A nanobody and its mutants against a bacterial plasmid stabilization system protein

The target was a bacterial plasmid stabilization system protein: MRALKWTSKALSDLARLFEFLAPVNRSAAARTVQSLTRAPETLLANPRIGEQLEEFQPRDVRRLLVGPYEMRYEIQGMTLYILRVWHVREDR

The starting nanobody, numbered sequentially like the target, was: EVQLVESGGGVVQPGGSLRLSCAASGFTFSDNAMYWYRQAAGIERELIASIFGEIVTGQVDSVKGRFTISRDNSENTMYLQMNSLRAEDTGLYYCAAASEGSGYSLYGGDADYWGQGTLVTVSS

Backbone model:
């Protein structure tokens, strides 16, 4: 069975997104973060659905679009690592 | 020397409420994932909720809408507010934390530090 792991950096990205959204609407910020934490579950059945990022080769690093957000993840055998989360209009 | 100490368990009637606390020492809550687990007799330990900072990052369907996980970074304490308790909620409740490492599982499996547990009994 595949495992899904979040790096410290990815969790910090979620915290940053929450802190940005919460002053506007704390309830919506919470729902957005929960949606992002669940979105990569689709990768457990289909890990290659994201677009492969060639600049990381030979590492299998991909991106998954979730609404206005991008998740960068890496496939390492039976483990998927969520590396980063950004709004698509952010610099990275 | 990381220590996690749960409190707030007890005996309550169905439909009642309890608030569990987990006080931590030896690390900072705000930058780490924390978990609540429960274990009924003869059953594997079950993740019920996770939190990173003030963000709830996981919650199982069986407790959704009834339990609320939160933290107070100034007190280095995590809480589990349990409402509308049912007999099946009876069990030993643990707080847990993952050490810094290769990554965190938001849905269980990687906790490195555990409290002693606090017993919750829901009886009619």
């Amino acid at each position: 069975m595949r495992a899904l792991k979040w790096t410290s950096k990815a969790l910090s990205d979620l915290a940053r997104l929450f802190e940005f959204l919460a002053p506007v609407n704390r309830s919506a910020a919470a729902r957005t973060v929960q949606s992002l934490t669940r979105a990569p579950e689709t990768l457990l059945a289909n890990p290659r659905i994201g677009e492969q990022l060639e600049e990381f080769q030979p590492r299998d690093v991909r991106r998954l679009l979730v609404g206005p957000y991008e998740m960068r993840y890496e496939i390492q055998g039976m483990t998927l690592y969520i590396l980063r989360v950004w709004h698509v209009r952010e610099d990275r | 020397e990381v220590q996690l100490v749960e409190s707030g368990g007890g005996v309550v009637q169905p439909g009642g409420s309890l608030r569990l606390s987990c006080a931590a020492s030896g690390f900072t809550f705000s930058d780490n994932a924390m978990y609540w687990y429960r274990q009924a007799a003869g059953i594997e330990r079950e993740l019920i909720a996770s939190i990173f900072g003030e963000i709830v990052t996981g919650q199982v369907d069986s407790v959704k809408g009834r339990f609320t996980i939160s933290r107070d970074n100034s007190e280095n304490t995590m809480y589990l507010q349990m409402n509308s308790l049912r007999a099946e909620d009876t069990g030993l409740y643990y707080c847990a934390a993952a050490s810094e490492g290769s990554g965190y599982s938001l849905y269980g499996g990687d906790a490195d530090y555990w409290g002693q547990g606090t017993l919750v009994t829901v009886s009619s």

All structures and outcomes here were computed, and none was confirmed by experiment.

The first mutant changed serine 105 to valine in the binder's CDR3 loop. The starting nanobody had no reliable placement on the target, so Ser105 had no assignable contacts. Predicted binding was worse than that of the parent sequence, meaning the best design so far. The placement stayed uncertain, and the edit was dropped.

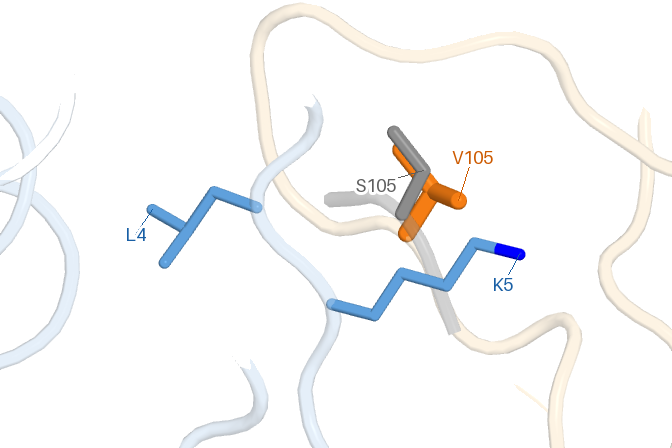
Serine 105 to valine, with the old side chain gray, the new one orange, and target Leu4 and Lys5 blue. Here and below, any dashes link polar atoms that lie close in one sampled model; the text follows the consensus of the predictions, so the two can differ.

Next door, leucine 106 to arginine replaced a residue whose partners were equally unknown. Predicted affinity declined from that of the parent sequence. No dependable structure emerged to explain why, and leucine stayed.

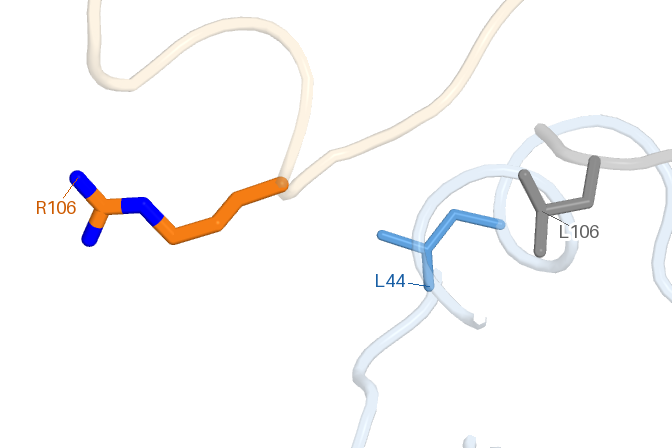
Leucine 106 to arginine near target Leu44, with the old binder laid onto the new pose.

Glycine 103 to aspartate added a charge at another unplaced CDR3 position. The edit weakened modelled binding and was set aside, with the complex still unresolved.

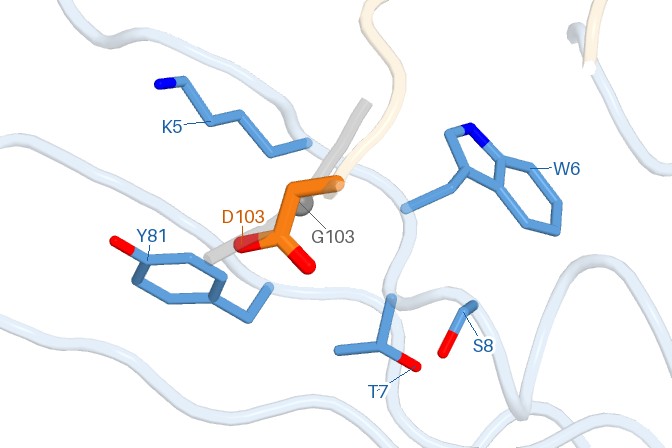
Glycine 103 to aspartate, with target Lys5, Trp6 and Tyr81.

Glycine 103 to methionine was paired with tyrosine 107 to valine, both without known contacts. The computed outcome was a loss of binding. With no trustworthy pose, neither edit could be singled out, and neither was kept.

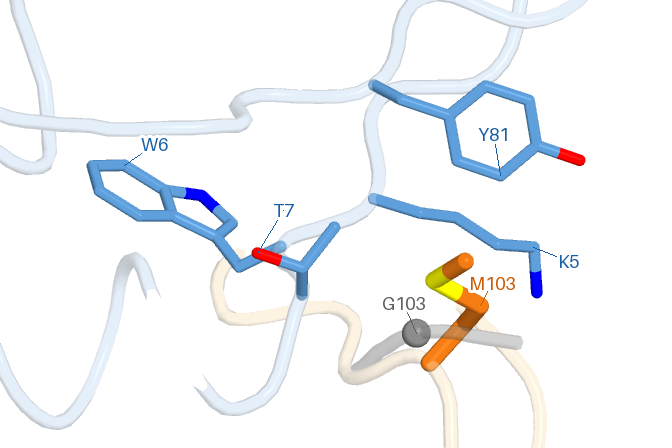
Glycine 103 to methionine, with target Lys5, Trp6 and Tyr81.

Following glycine 103 to asparagine, the binder was predicted to bind more weakly, again without a settled position. Glycine stayed; the loop may have needed its small size or backbone freedom.

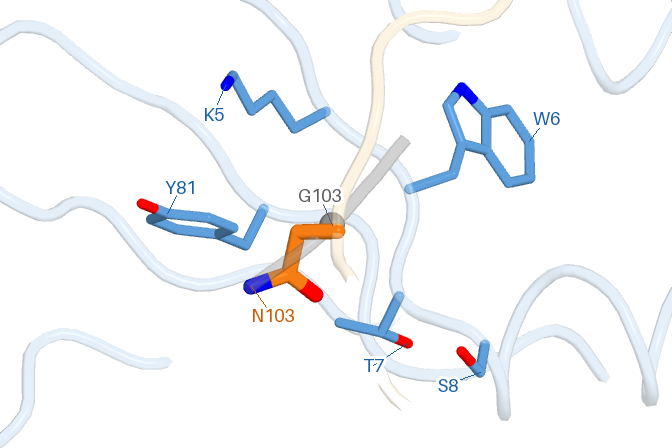
Glycine 103 to asparagine, with target Lys5, Trp6 and Tyr81.

Tyrosine 104 to aspartate exchanged an aromatic ring, its contacts undefined, for a short acid. This mutant's expected affinity was lower than that of the parent sequence. Its uncertain structure offered no reason, and tyrosine remained.

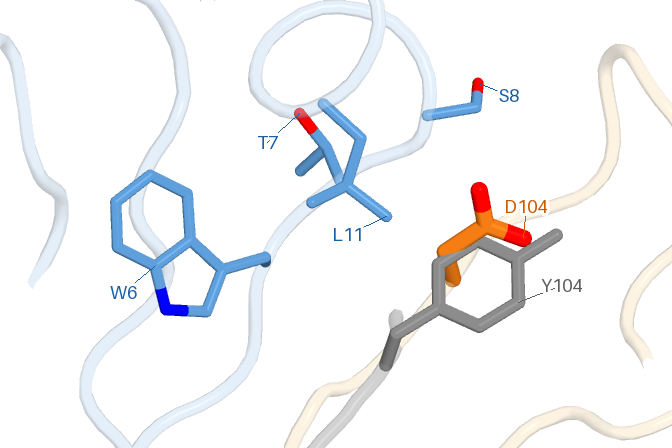
Tyrosine 104 to aspartate, with target Trp6, Ser8 and Leu11.

Isoleucine 55 to phenylalanine, in CDR2, came with leucine 106 to histidine. Neither original residue had established partners. Modelled binding was worse than that of the parent sequence. The pose was too doubtful to interpret, and both edits were dropped.

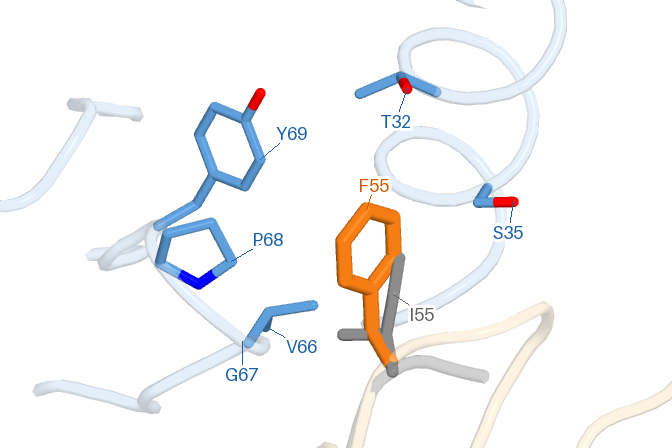
Isoleucine 55 to phenylalanine near target Thr32, Ser35 and Tyr69, with the old binder laid onto the new pose.

Isoleucine 55 to leucine moved a branch of the same unplaced side chain. Predicted affinity improved greatly, and this mutant became the parent sequence. The nanobody now had a well-defined position, with Leu55 against the target's helical residues Leu14, Ala15, Phe18 and Val33. Leucine branches farther from the backbone than its isomer does, so shape probably decided the fit to this hydrophobic patch.

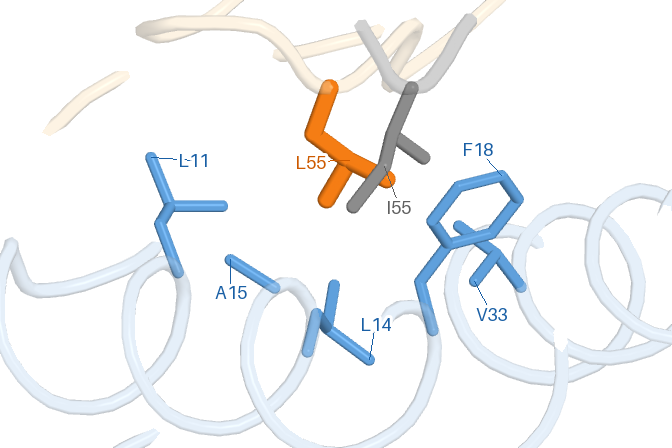
Isoleucine 55 to leucine, with target Leu14, Ala15, Phe18 and Val33.

Leucine 55 to glycine was combined with tyrosine 107 to phenylalanine. Leu55 occupied that patch, while Tyr107 hydrogen-bonded to target Gln34 and Thr37 and rested against Thr37 and Arg38. The pair sharply weakened computed binding and was discarded. The defined pose disappeared, perhaps through loss of the leucine side chain, the tyrosine hydroxyl or both.

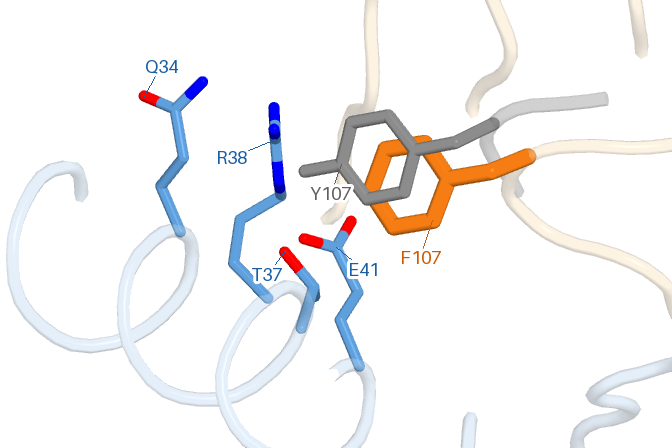
Tyrosine 107 to phenylalanine, with target Gln34, Thr37 and Arg38.

Leucine 106 to phenylalanine enlarged a residue touching target Trp6, Leu11 and Thr37. The predicted outcome was a loss of binding, so leucine stayed. The ring met the same partners, and binder Ser105 gained a hydrogen bond to the backbone of target Leu4. These contacts did not explain the loss, though the ring may have fitted awkwardly.

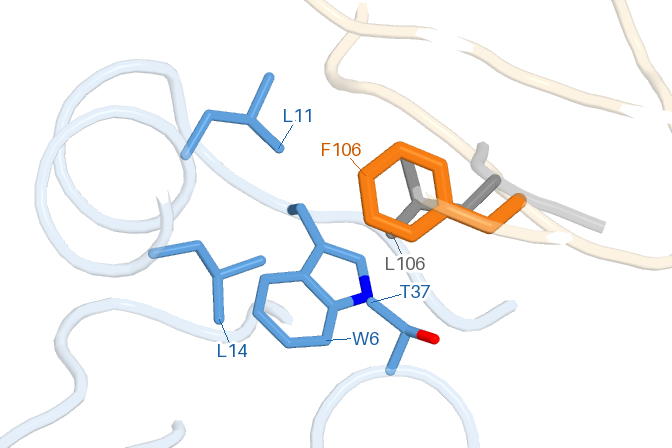
Leucine 106 to phenylalanine, with target Trp6, Leu11, Leu14 and Thr37.

Leucine 106 to isoleucine reshaped the side chain facing those same target residues without enlarging it. Following this edit, the binder was expected to bind more strongly, and it became the parent sequence. Ile106 kept the same partners, which suggested that branching nearer the backbone suited this largely nonpolar spot.

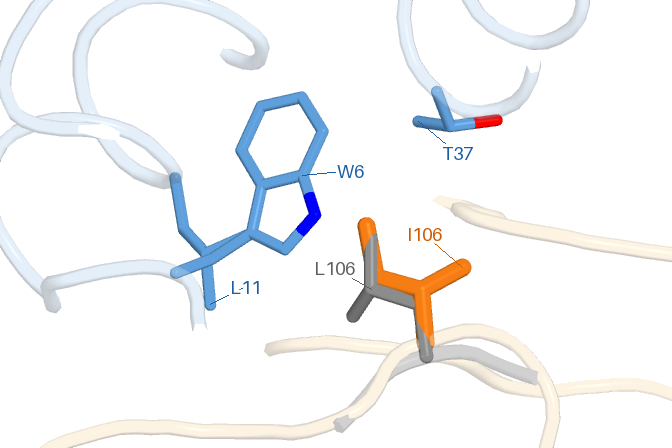
Leucine 106 to isoleucine, with target Trp6, Leu11 and Thr37.

Leucine 55 to methionine came with tyrosine 104 to glutamine. Leu55 sat in its hydrophobic patch; Tyr104 lay against target Ser8 and Leu11 and shared a backbone-to-backbone hydrogen bond with the strand residue Trp6. Predicted binding was far worse than that of the parent sequence, and neither edit was kept. Met55 retained leucine's partners and Gln104 the backbone bond, but Gln104 missed Ser8. Binder Ile106 lost target Leu11, while binder Thr57 gained target Thr37. Looser packing was a plausible cause, attributable to either edit or both.

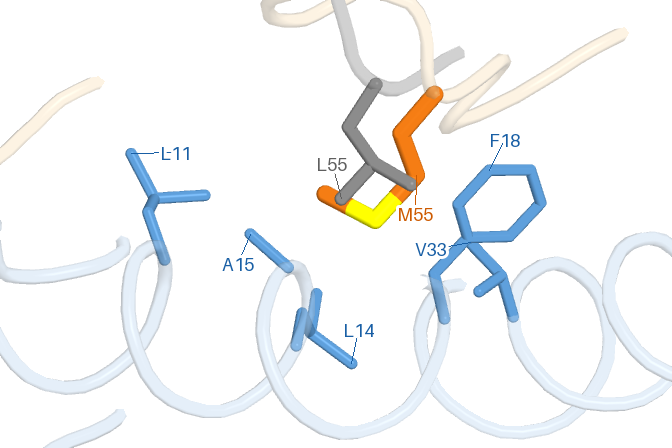
Leucine 55 to methionine, with target Leu14, Ala15, Phe18 and Val33.

Tyrosine 107 to glutamate replaced a residue that now hydrogen-bonded to target Thr37 and leaned on Thr37, Arg38 and Glu41. Computed affinity declined steeply, so tyrosine stayed. Of those partners, Glu107 kept only Glu41, and binder Gln59 lost a backbone hydrogen bond to target Arg38. Repulsion between the glutamates probably compounded the loss of the ring.

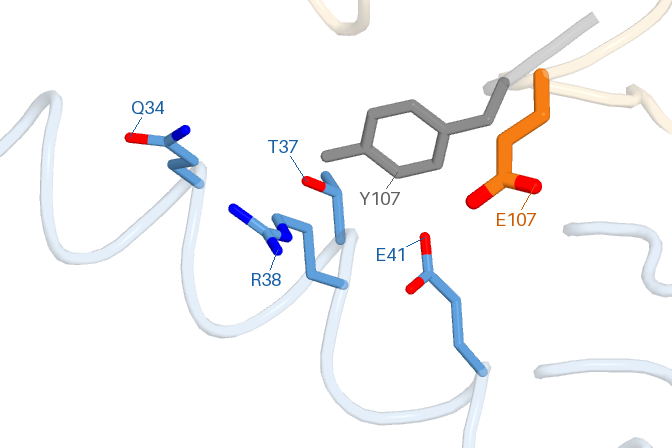
Tyrosine 107 to glutamate, with target Thr37, Arg38 and Glu41.

Serine 105 to aspartate altered a residue that only grazed target Leu4 and Lys5. The edit greatly weakened predicted binding and was dropped. Asp105 made similarly faint contact, and binder Phe52 picked up target Ser8, so the contacts left the decline unexplained.

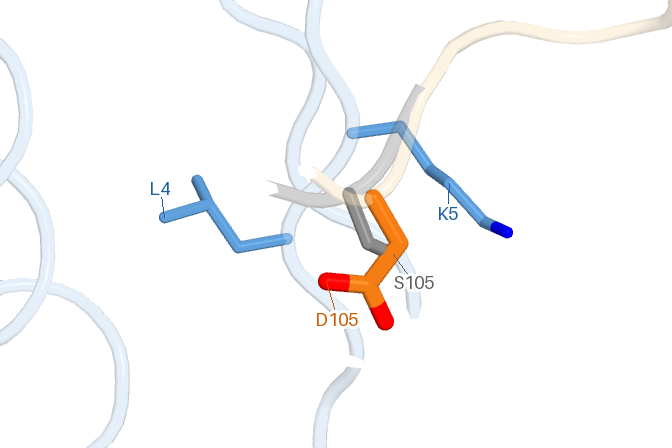
Serine 105 to aspartate, with target Leu4 and Lys5.

Glycine 103 to asparagine was then joined to serine 105 to aspartate. Gly103 brushed target Lys5 and Trp6, as Ser105 did Leu4 and Lys5. The modelled outcome was a large loss of binding, and the parent sequence stood. No reliable pose remained. Each edit had also fared poorly alone, so both may have contributed.

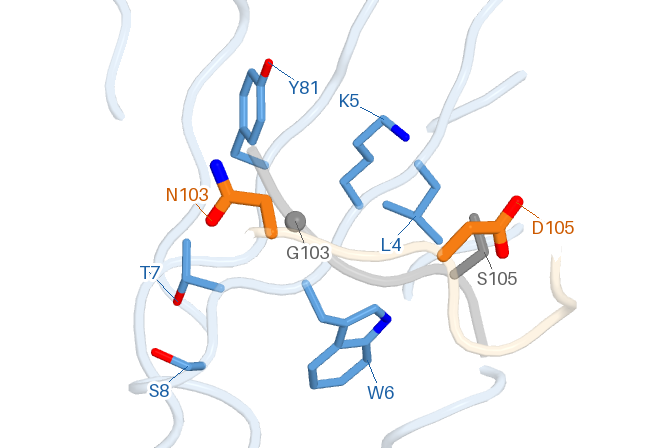
Glycine 103 to asparagine and serine 105 to aspartate, with target Leu4, Lys5, Trp6 and Tyr81.

Alanine 33 to valine, in CDR1, accompanied serine 105 to valine. Binder Ala33 had no consistent target contact, and Ser105 only its light ones. Following these edits, the binder was predicted to bind more strongly, and both were carried forward. Binder Val33 just reached target Leu11, and Val105 skimmed target Leu4 and Lys5, while Tyr104 lost target Ser8 and Ile106 lost target Leu11. These shifts did not account for the gain. Val105 had been tried alone only in the starting sequence, where it fared worse, so neither edit could take the credit.

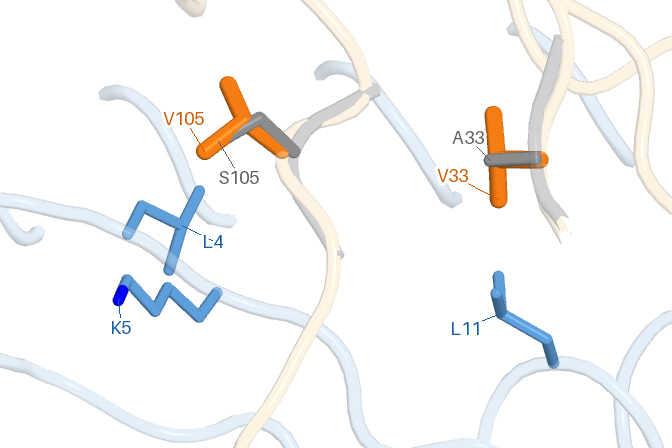
Serine 105 to valine and alanine 33 to valine, with target Leu4, Lys5 and Leu11.

Glycine 109 to isoleucine added bulk at a CDR3 position with no lasting target contact. As modelled, this mutant's affinity was higher, and it became the parent sequence. Ile109 made no steady contact either, but binder Tyr104, Val105 and Ile106 settled against target Ser8, Lys5 and Leu11, respectively. The edit may have acted indirectly by steadying the loop.

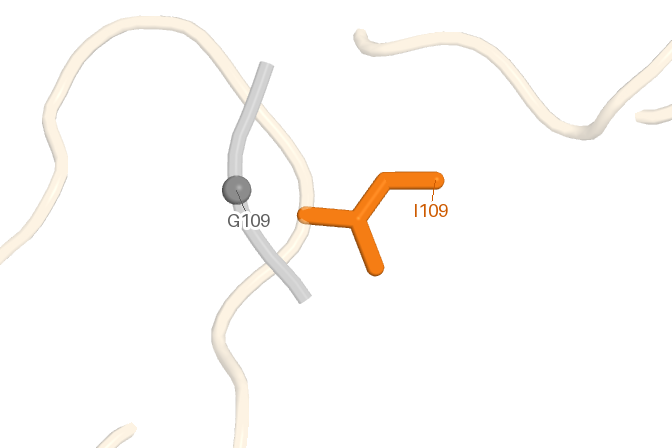
Glycine 109 to isoleucine, with no target residue near enough to draw.

Isoleucine 106 to tyrosine changed the residue nestled against target Trp6, Leu11 and Thr37. Expected affinity was far lower than that of the parent sequence, and isoleucine stayed. The nanobody could no longer be placed reliably; as with phenylalanine, the ring was probably too bulky.

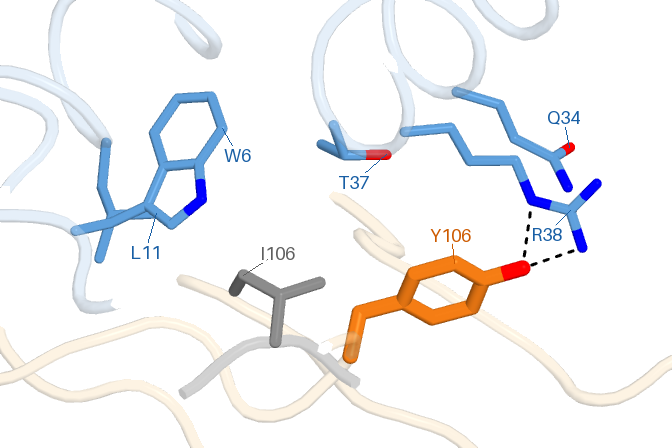
Isoleucine 106 to tyrosine, with target Trp6, Leu11 and Thr37.

The best design overall combined alanine 33 to valine, isoleucine 55 to leucine, serine 105 to valine, leucine 106 to isoleucine and glycine 109 to isoleucine. It had a confidently modelled interface and far better predicted binding than the start.

Its sequence was: EVQLVESGGGVVQPGGSLRLSCAASGFTFSDNVMYWYRQAAGIERELIASIFGELVTGQVDSVKGRFTISRDNSENTMYLQMNSLRAEDTGLYYCAAASEGSGYVIYGIDADYWGQGTLVTVSS

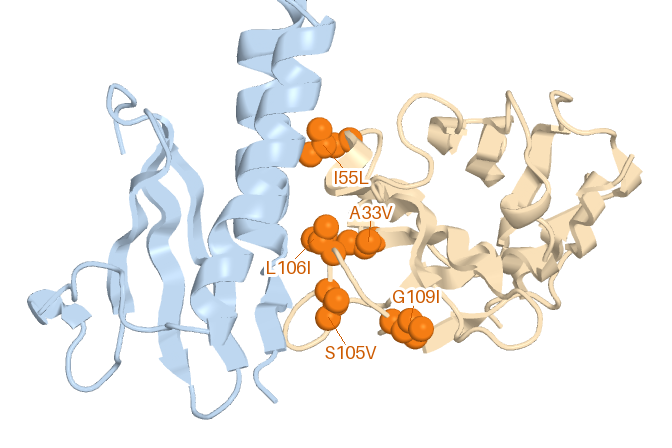
The whole final complex, with the target pale blue, the binder pale orange and side chains that differ from the start as orange spheres.

Against this target, the predictions favored carefully shaped aliphatic side chains: leucine at binder position 55 for target Leu14, Ala15, Phe18 and Val33, and isoleucine at 106 for target Trp6, Leu11 and Thr37. They also favored keeping Tyr104, which covered target Ser8 and Leu11 while its backbone bonded to Trp6, and Tyr107, which bonded to target Thr37 and lay against Arg38. In CDR2, Phe52 touched target Leu11, while backbone hydrogen bonds linked Val56 and Gln59 to target Gln34 and Thr57 to target Thr37.

Around that core, the predictions preferred glycine at binder position 103, isoleucine at 109, and valines at 33 and 105 taken together. They disfavored aromatic rings at 106, aspartate at 105 and glutamate at 107 beside target Glu41. On the weaker evidence of unplaced designs, they also argued against arginine at 106, aspartate at 103 or 104, and asparagine at 103.